# Tuning a nanobody against a DUF669 protein

The target was a DUF669 domain-containing protein from the bacterium Dorea longicatena. The site combined a helical stretch rich in acidic residues with strands displaying both polar and hydrophobic side chains.

Target sequence: MLLQKLKAGIYTGKIKTYNTRRSNRTGLTYLNLTVTIKANGQKVDFQKSYCLDPGKNMDIIEIMEAVDGVDVDEEADFEKLYNHFFKVSIVYNKLGQPFIAELQVAEDFEVEEEDLF

Starting nanobody: QVKLEESGGGSVQAGGSLRLSCAASGHTSSYRYMGWFRQVPGKEREGVARINREYDIIWYADSVRDRFTISQDNAKNTVYLQMNSLKLEDTAIYYCTLFNSPGRMTAKRVDVWGQGTQVTVSS

Folding the sequences together gives this model.
Amino acid sequence: MLLQKLKAGIYTGKIKTYNTRRSNRTGLTYLNLTVTIKANGQKVDFQKSYCLDPGKNMDIIEIMEAVDGVDVDEEADFEKLYNHFFKVSIVYNKLGQPFIAELQVAEDFEVEEEDLF
Amino acid sequence: QVKLEESGGGSVQAGGSLRLSCAASGHTSSYRYMGWFRQVPGKEREGVARINREYDIIWYADSVRDRFTISQDNAKNTVYLQMNSLKLEDTAIYYCTLFNSPGRMTAKRVDVWGQGTQVTVSS
């Protein structure tokens, strides 16, 4: 637990784990990510979910194209997410709760040695 | 149905500044991002900067980082590009864009293009 409030901003992150799960309520399938960032010398975990169903999966297709290469289709290999660092944009909602607004594969030049963990 | 209108282009000497504006009209609420692309004749359009319309999260191309500043006025559905310390290589047609893709700025992921405004930097 952070002793100080996390600042909104862009952090370097890694995927800690993932699962896929079908929502009983909607019938849609989601990729659920646990994303770890390093903030103030401490690791903090956030959740980020992406719909996998055709027509609703543009965001994860874009991520997997960056991770896996051109033409990722329905056979994406999510294990490859572990091989990359991410730019993790943290913002606050109206209730004052922090969440991931954007997740993008980081380029090598965007990762500082001090952000490594 | 959705229209983008750029303004503020023109000619300037190297080291000078210009400010581009782009106003969006129509049903724009489904597009998460506004941004700028540019095109040098004979080359492909390249992303310059974009802003997340809801959260103000900004991205810049490396070639313009620290020289260009993107900003927005959500009440007017308008985005601005302040271009400082202009170089000859910044000469291009600049296009305002609307899109939903959160990743790399590529032309294929743009949903709406403006007509473009010419920026010319001379020595």

All structures and changes in binding described here came from computation, not experiment. Residues are numbered sequentially along each chain, rather than by an antibody scheme.

At the start, the binder's CDR3 loop lay against target Asp59, Glu62 and Glu65 on the helical side. CDR2 covered the strands around target Glu102, and CDR1 reached both areas. Each design was made from the best one so far, called the parent.

## 1. S101G

Binder Ser101, in CDR3, hydrogen-bonded to target Glu62 before this mutation removed its side chain. Predicted binding was improved, and the design became the parent.

Gly101 only grazed target Asp59 and Glu62, and binder Gly103 and Arg109 lost their polar bonds to Glu62. In exchange, binder Pro102 settled against target Ile63, binder Arg104 met target Ala66, and binder Arg50 hydrogen-bonded to target Gln104. Glycine's small size and flexible backbone probably let the loop seat more comfortably.

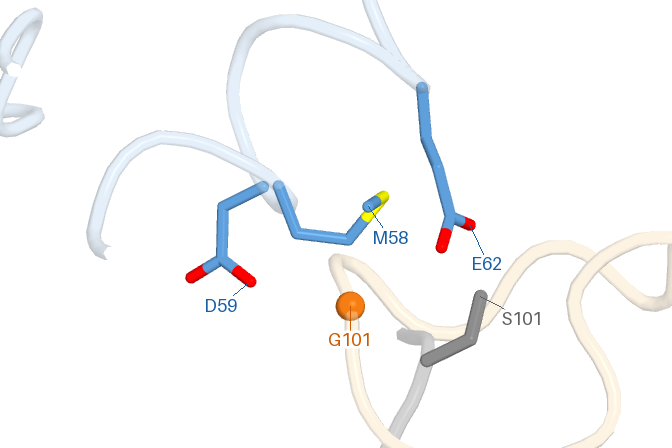
S101G near target Met58, Asp59 and Glu62, with the old side chain in gray, the new residue in orange and the target's residues in blue. The close-ups each come from a single predicted structure, whose polar contacts are dashed; some don't hold up in repeat predictions, and the text doesn't count them.

## 2. G101P and R104L

Proline replaced binder Gly101, which skimmed target Asp59 and Glu62, while leucine replaced binder Arg104, which rested on target Ala66. The pair was predicted to be severely damaging and was dropped.

Pro101 reached target Met58, but Leu104 made only glancing contact with target Glu62. Binder Pro102 left target Ile63, and binder Lys108 lost a salt bridge to target Glu65. Proline may have constrained the loop, though the effects of the two mutations could not be separated.

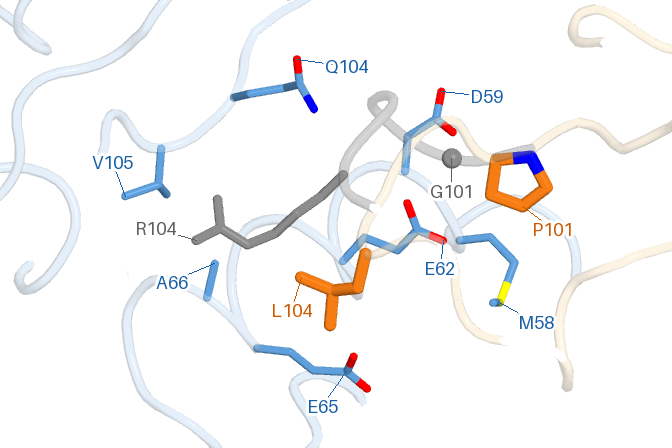
G101P and R104L near target Met58, Asp59, Glu62, Glu65 and Ala66.

## 3. R104S

Binder Arg104, lying against target Ala66, was shortened to serine. This reduced predicted binding, so the parent stayed.

Ser104 scarcely reached target Glu62 and Gln104. Binder Arg109 regained its salt bridge to target Glu62, but binder Lys108 lost its own to target Glu65. In this loop, serine apparently offered too little to replace arginine's packing and positive charge.

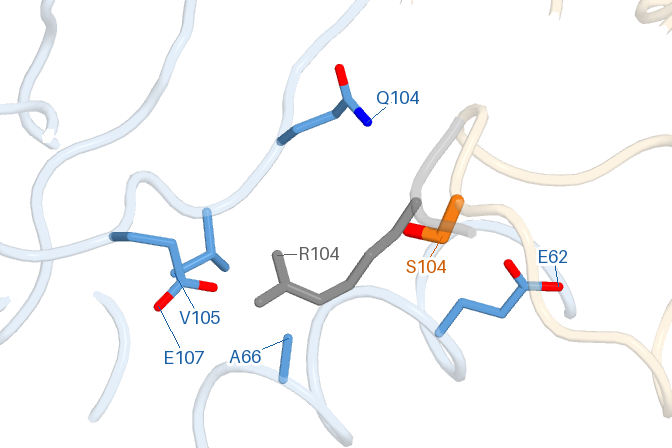
R104S among target Glu62, Ala66, Gln104, Val105 and Glu107.

## 4. G103D

Aspartate took the place of binder Gly103, which lightly brushed target Gln104. The mutation was predicted to be damaging and was not kept.

Asp103 brought a negative charge close to target Glu62. The binder also lost its packing against target Ile63 and Ala66 and the hydrogen bond from Arg50 to target Gln104. Charge repulsion and added bulk could both have shifted the loop.

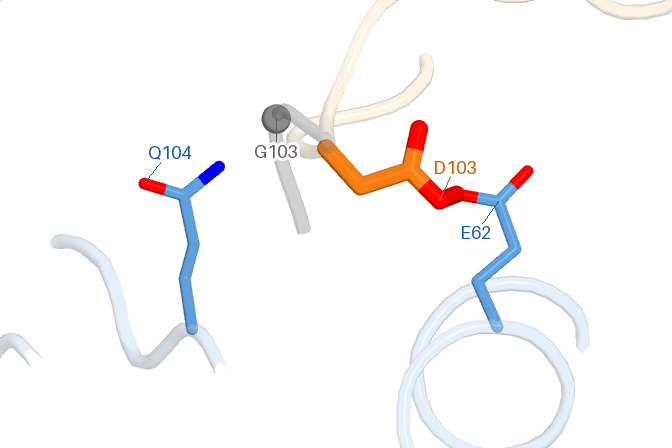
G103D beside target Glu62 and Gln104.

## 5. R50L

In CDR2, binder Arg50 formed a salt bridge with target Glu102 and a hydrogen bond with target Gln104. With leucine there, predicted binding was greatly reduced, and arginine was retained.

The nanobody could no longer be placed reliably on the target. Leucine has neither a charge nor a side-chain hydrogen-bond donor, so the mutation probably removed an anchor.

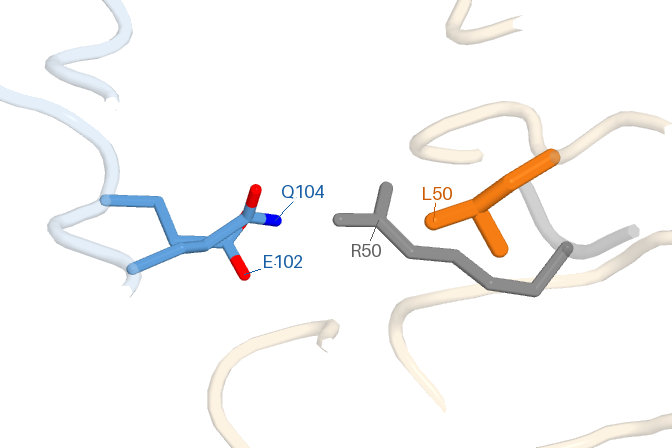
R50L with target Glu102 and Gln104.

## 6. G101L

This design put leucine at binder Gly101, which had been in faint contact with target Asp59 and Glu62. It was predicted to be highly damaging, leaving the parent in place.

Leu101 leaned on target Met58, but the binder gave up its packing on target Ile63 and Ala66, along with the salt bridge from Lys108 to target Glu65. The new hydrophobic contact seemed to come at the expense of the wider loop's fit.

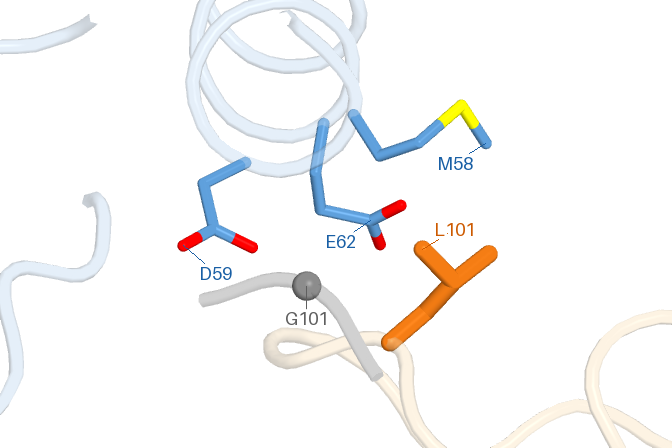
G101L near target Met58, Asp59 and Glu62.

## 7. G103L

Binder Gly103, just within reach of target Gln104, became leucine. Predicted binding was sharply reduced, and the design was discarded.

Leu103 nestled against target Glu102 and Gln104, and its backbone hydrogen-bonded to target Glu62. However, binder Pro102, Arg104 and Arg109 lost their packing against the helical side. Since both an acidic and a hydrophobic replacement had fared poorly, the position likely needed glycine's compactness or flexibility.

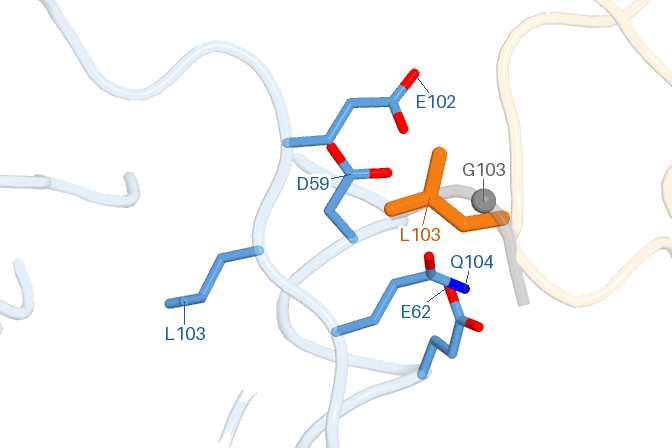
G103L among target Asp59, Glu62, Glu102, Leu103 and Gln104.

## 8. G101S and V110A

Binder Gly101, at the edge of target Asp59 and Glu62, reverted to serine, and binder Val110, which had no lasting target contact, became alanine. Together they reduced predicted binding, and neither was carried forward.

Ser101 recovered its hydrogen bond to target Glu62, while Ala110 remained uninvolved. The contacts gained in design 1 with target Ile63, Ala66 and Gln104 disappeared. That reversal pointed toward serine as the cause, although V110A may have contributed.

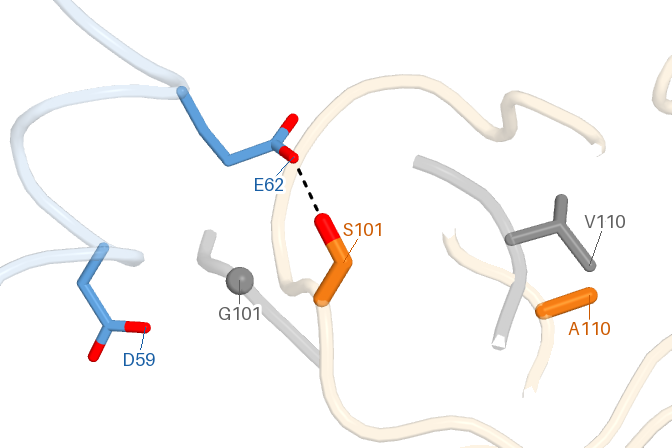
G101S and V110A, shown with target Asp59 and Glu62.

## 9. R104H

Histidine replaced binder Arg104, the residue resting on target Ala66. The mutation was predicted to be advantageous, making this design the new parent.

His104 fitted against target Ile63 and Gln104 and hydrogen-bonded to the backbone of target Val105. A compact ring able to both pack and hydrogen-bond plausibly suited this partly hydrophobic, partly polar spot better than a long, flexible arginine.

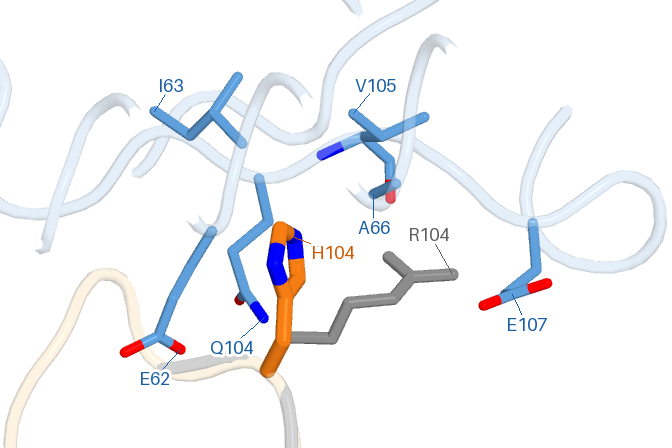
R104H among target Ile63, Ala66, Gln104 and Val105.

## 10. P102A and H104S

Binder Pro102, which sat against target Glu62 and Ile63, became alanine. Binder His104, which contacted target Ile63, Gln104 and Val105, became serine. Predicted binding was improved, and both mutations passed into the parent.

Ala102 preserved proline's packing, and the backbones of binder Ala102, Gly103 and Ser104 now all hydrogen-bonded to target Glu62. Ser104 also pressed against that glutamate and bonded to it through its side chain.

Unlike proline, alanine has a backbone NH to donate, which probably helped the loop cradle the carboxylate. This design differed from design 3 only by P102A, so alanine was the better partner for Ser104. Whether serine outdid histidine alongside Ala102 was not tested.

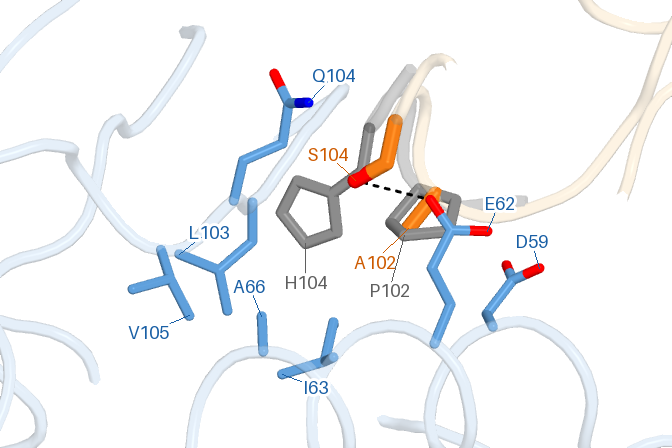
P102A and H104S near target Glu62, Ile63, Gln104 and Val105.

## 11. R50I

Binder Arg50, still paired with target Glu102 and hydrogen-bonded to target Gln104, was changed to isoleucine. This was predicted to be very damaging, and the parent was kept.

No dependable binding arrangement emerged. As with leucine, a hydrophobic side chain could not supply arginine's polar interactions, and the remodelled CDR3 apparently could not compensate.

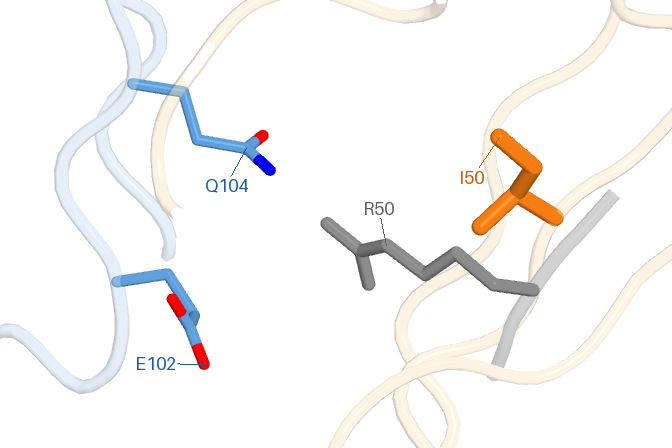
R50I with target Glu102 and Gln104.

## 12. G101N

Asparagine was introduced at binder Gly101, which now skimmed target Met58, Asp59 and Glu62. Predicted binding was strongly reduced, so glycine stayed.

Asn101 lay against target Glu62 and hydrogen-bonded to it, but binder Ser104 lost its packing and backbone bond there. Binder Ala102 also left target Ile63. The new side chain seemed to disturb its neighbours' hold on the helix.

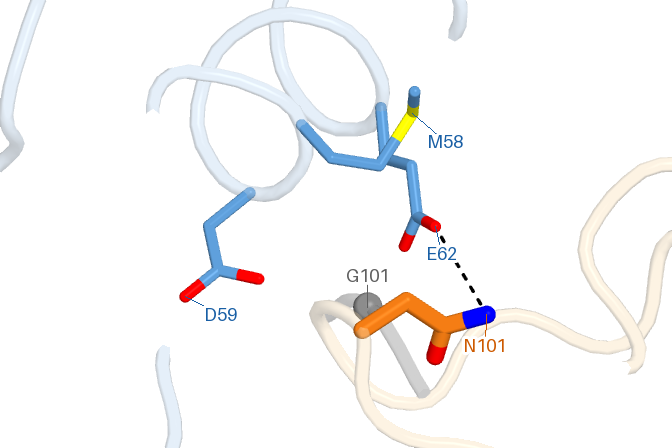
G101N beside target Met58, Asp59 and Glu62.

## 13. A102N and R109K

Asparagine replaced binder Ala102, which touched target Glu62 and Ile63. Lysine replaced binder Arg109, which lay along target Glu62 and formed a salt bridge with target Glu65. The combination was predicted to be damaging and was set aside.

Asn102 kept the contacts with target Glu62 but not Ile63, while Lys109 kept only the salt bridge. Binder Gly103 lost its backbone bond to target Glu62. Poorer packing at either mutated position could have been responsible.

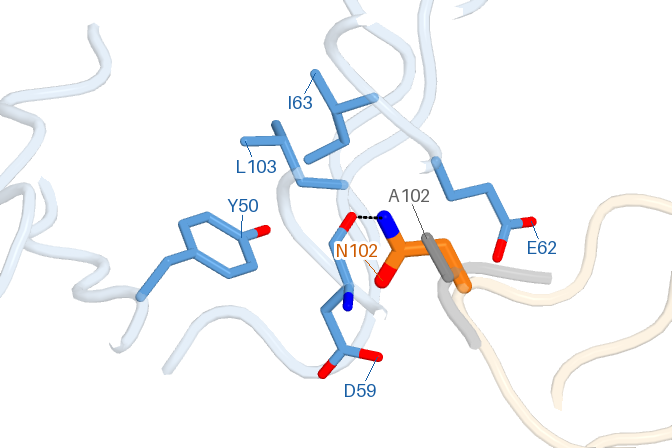
A102N among target Tyr50, Asp59, Glu62, Ile63 and Leu103.

## 14. I57R

Binder Ile57, in CDR2, rested against target Ser89 and Glu102. Swapping it for arginine greatly reduced predicted binding, and the mutation was rejected.

The modelled complex was too uncertain to reveal new contacts. Although a positive charge might have complemented target Glu102, the longer side chain may have fitted poorly or crowded binder Arg50, which already engaged that glutamate.

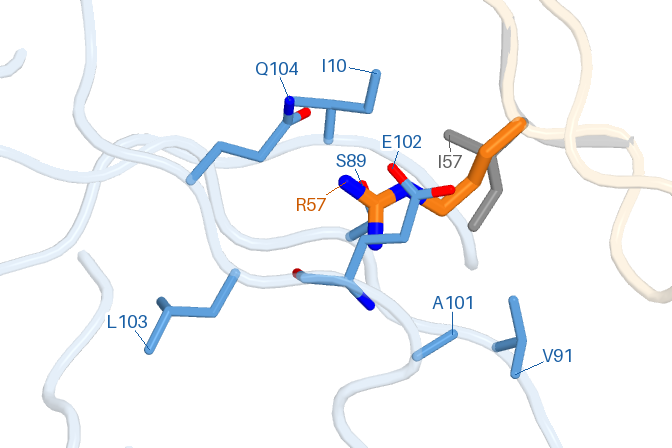
I57R overlaid on the parent's pose, near target Ser89, Val91, Ala101 and Glu102.

## 15. G101A

Alanine added just a methyl group to binder Gly101, which lightly touched target Met58, Asp59 and Glu62. The mutation was predicted to be severely damaging and was not adopted.

Ala101 hardly met target Glu62. Binder Ala102 traded target Ile63 for Asp59, and binder Ser104 lost its side-chain hydrogen bond to target Glu62. So large a penalty suggested that the loop relied on a backbone shape or close approach best allowed by glycine.

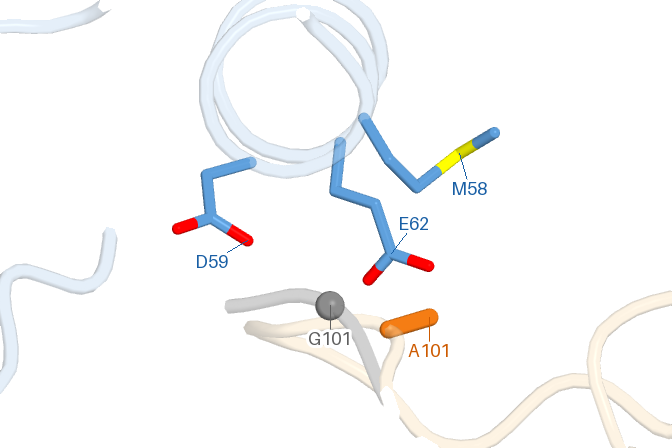
G101A near target Met58, Asp59 and Glu62.

## 16. N52D

Binder Asn52, a CDR2 hydrogen-bond partner of target Glu102, became aspartate. Predicted binding was much reduced, and the parent stood.

No trustworthy placement on the target was found. Aspartate resembles asparagine in shape but exchanges a hydrogen-bond donor for a negative charge, which probably turned attraction to target Glu102 into repulsion.

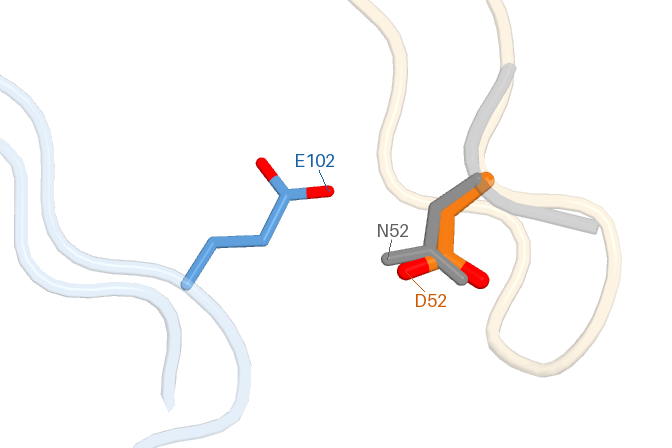
N52D overlaid on the parent's pose, beside target Glu102.

## What this target wants from a binder

The best overall was design 10, carrying S101G, P102A and R104S relative to the start. Its predicted binding was greatly improved over the starting nanobody, and its interface was modelled with confidence.

Final nanobody: QVKLEESGGGSVQAGGSLRLSCAASGHTSSYRYMGWFRQVPGKEREGVARINREYDIIWYADSVRDRFTISQDNAKNTVYLQMNSLKLEDTAIYYCTLFNGAGSMTAKRVDVWGQGTQVTVSS

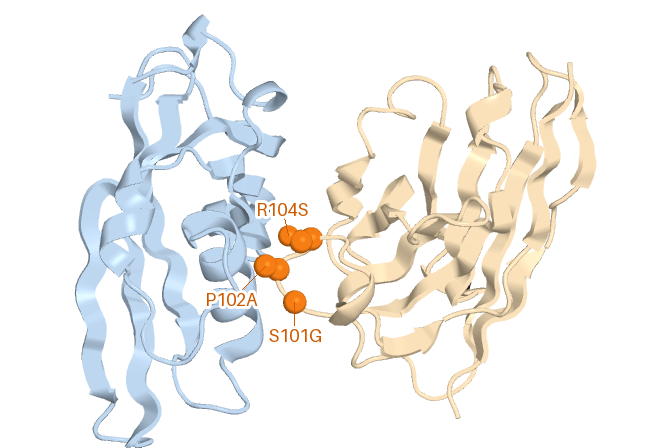
The final complex, with the target in pale blue, the binder in pale orange and side chains that differ from the start as orange spheres.

On the helical side, the predictions favored small residues at binder positions 101 to 104: glycine at 101 and 103, alanine at 102 against target Ile63, and, alongside that alanine, serine at 104. This loop offered backbone and hydroxyl hydrogen bonds to target Glu62. Nearby, binder Arg32 and Arg109 paired with target Asp59 and Glu65, respectively.

On the strands, the predictions favored a positive charge at binder Arg50 and a neutral donor at Asn52, both facing target Glu102, with hydrophobic binder Ile57 beside them. Binder Tyr33 also bonded to that glutamate, and binder Tyr55 covered target Val91, Phe99 and Ala101, though neither tyrosine was varied.

The predictions argued against side chains at binder positions 101 and 103, acidic residues next to target Glu62 or Glu102, hydrophobic replacements for binder Arg50, and arginine at binder position 57. A new contact was generally a poor trade when it cost the loop its fit against the helix.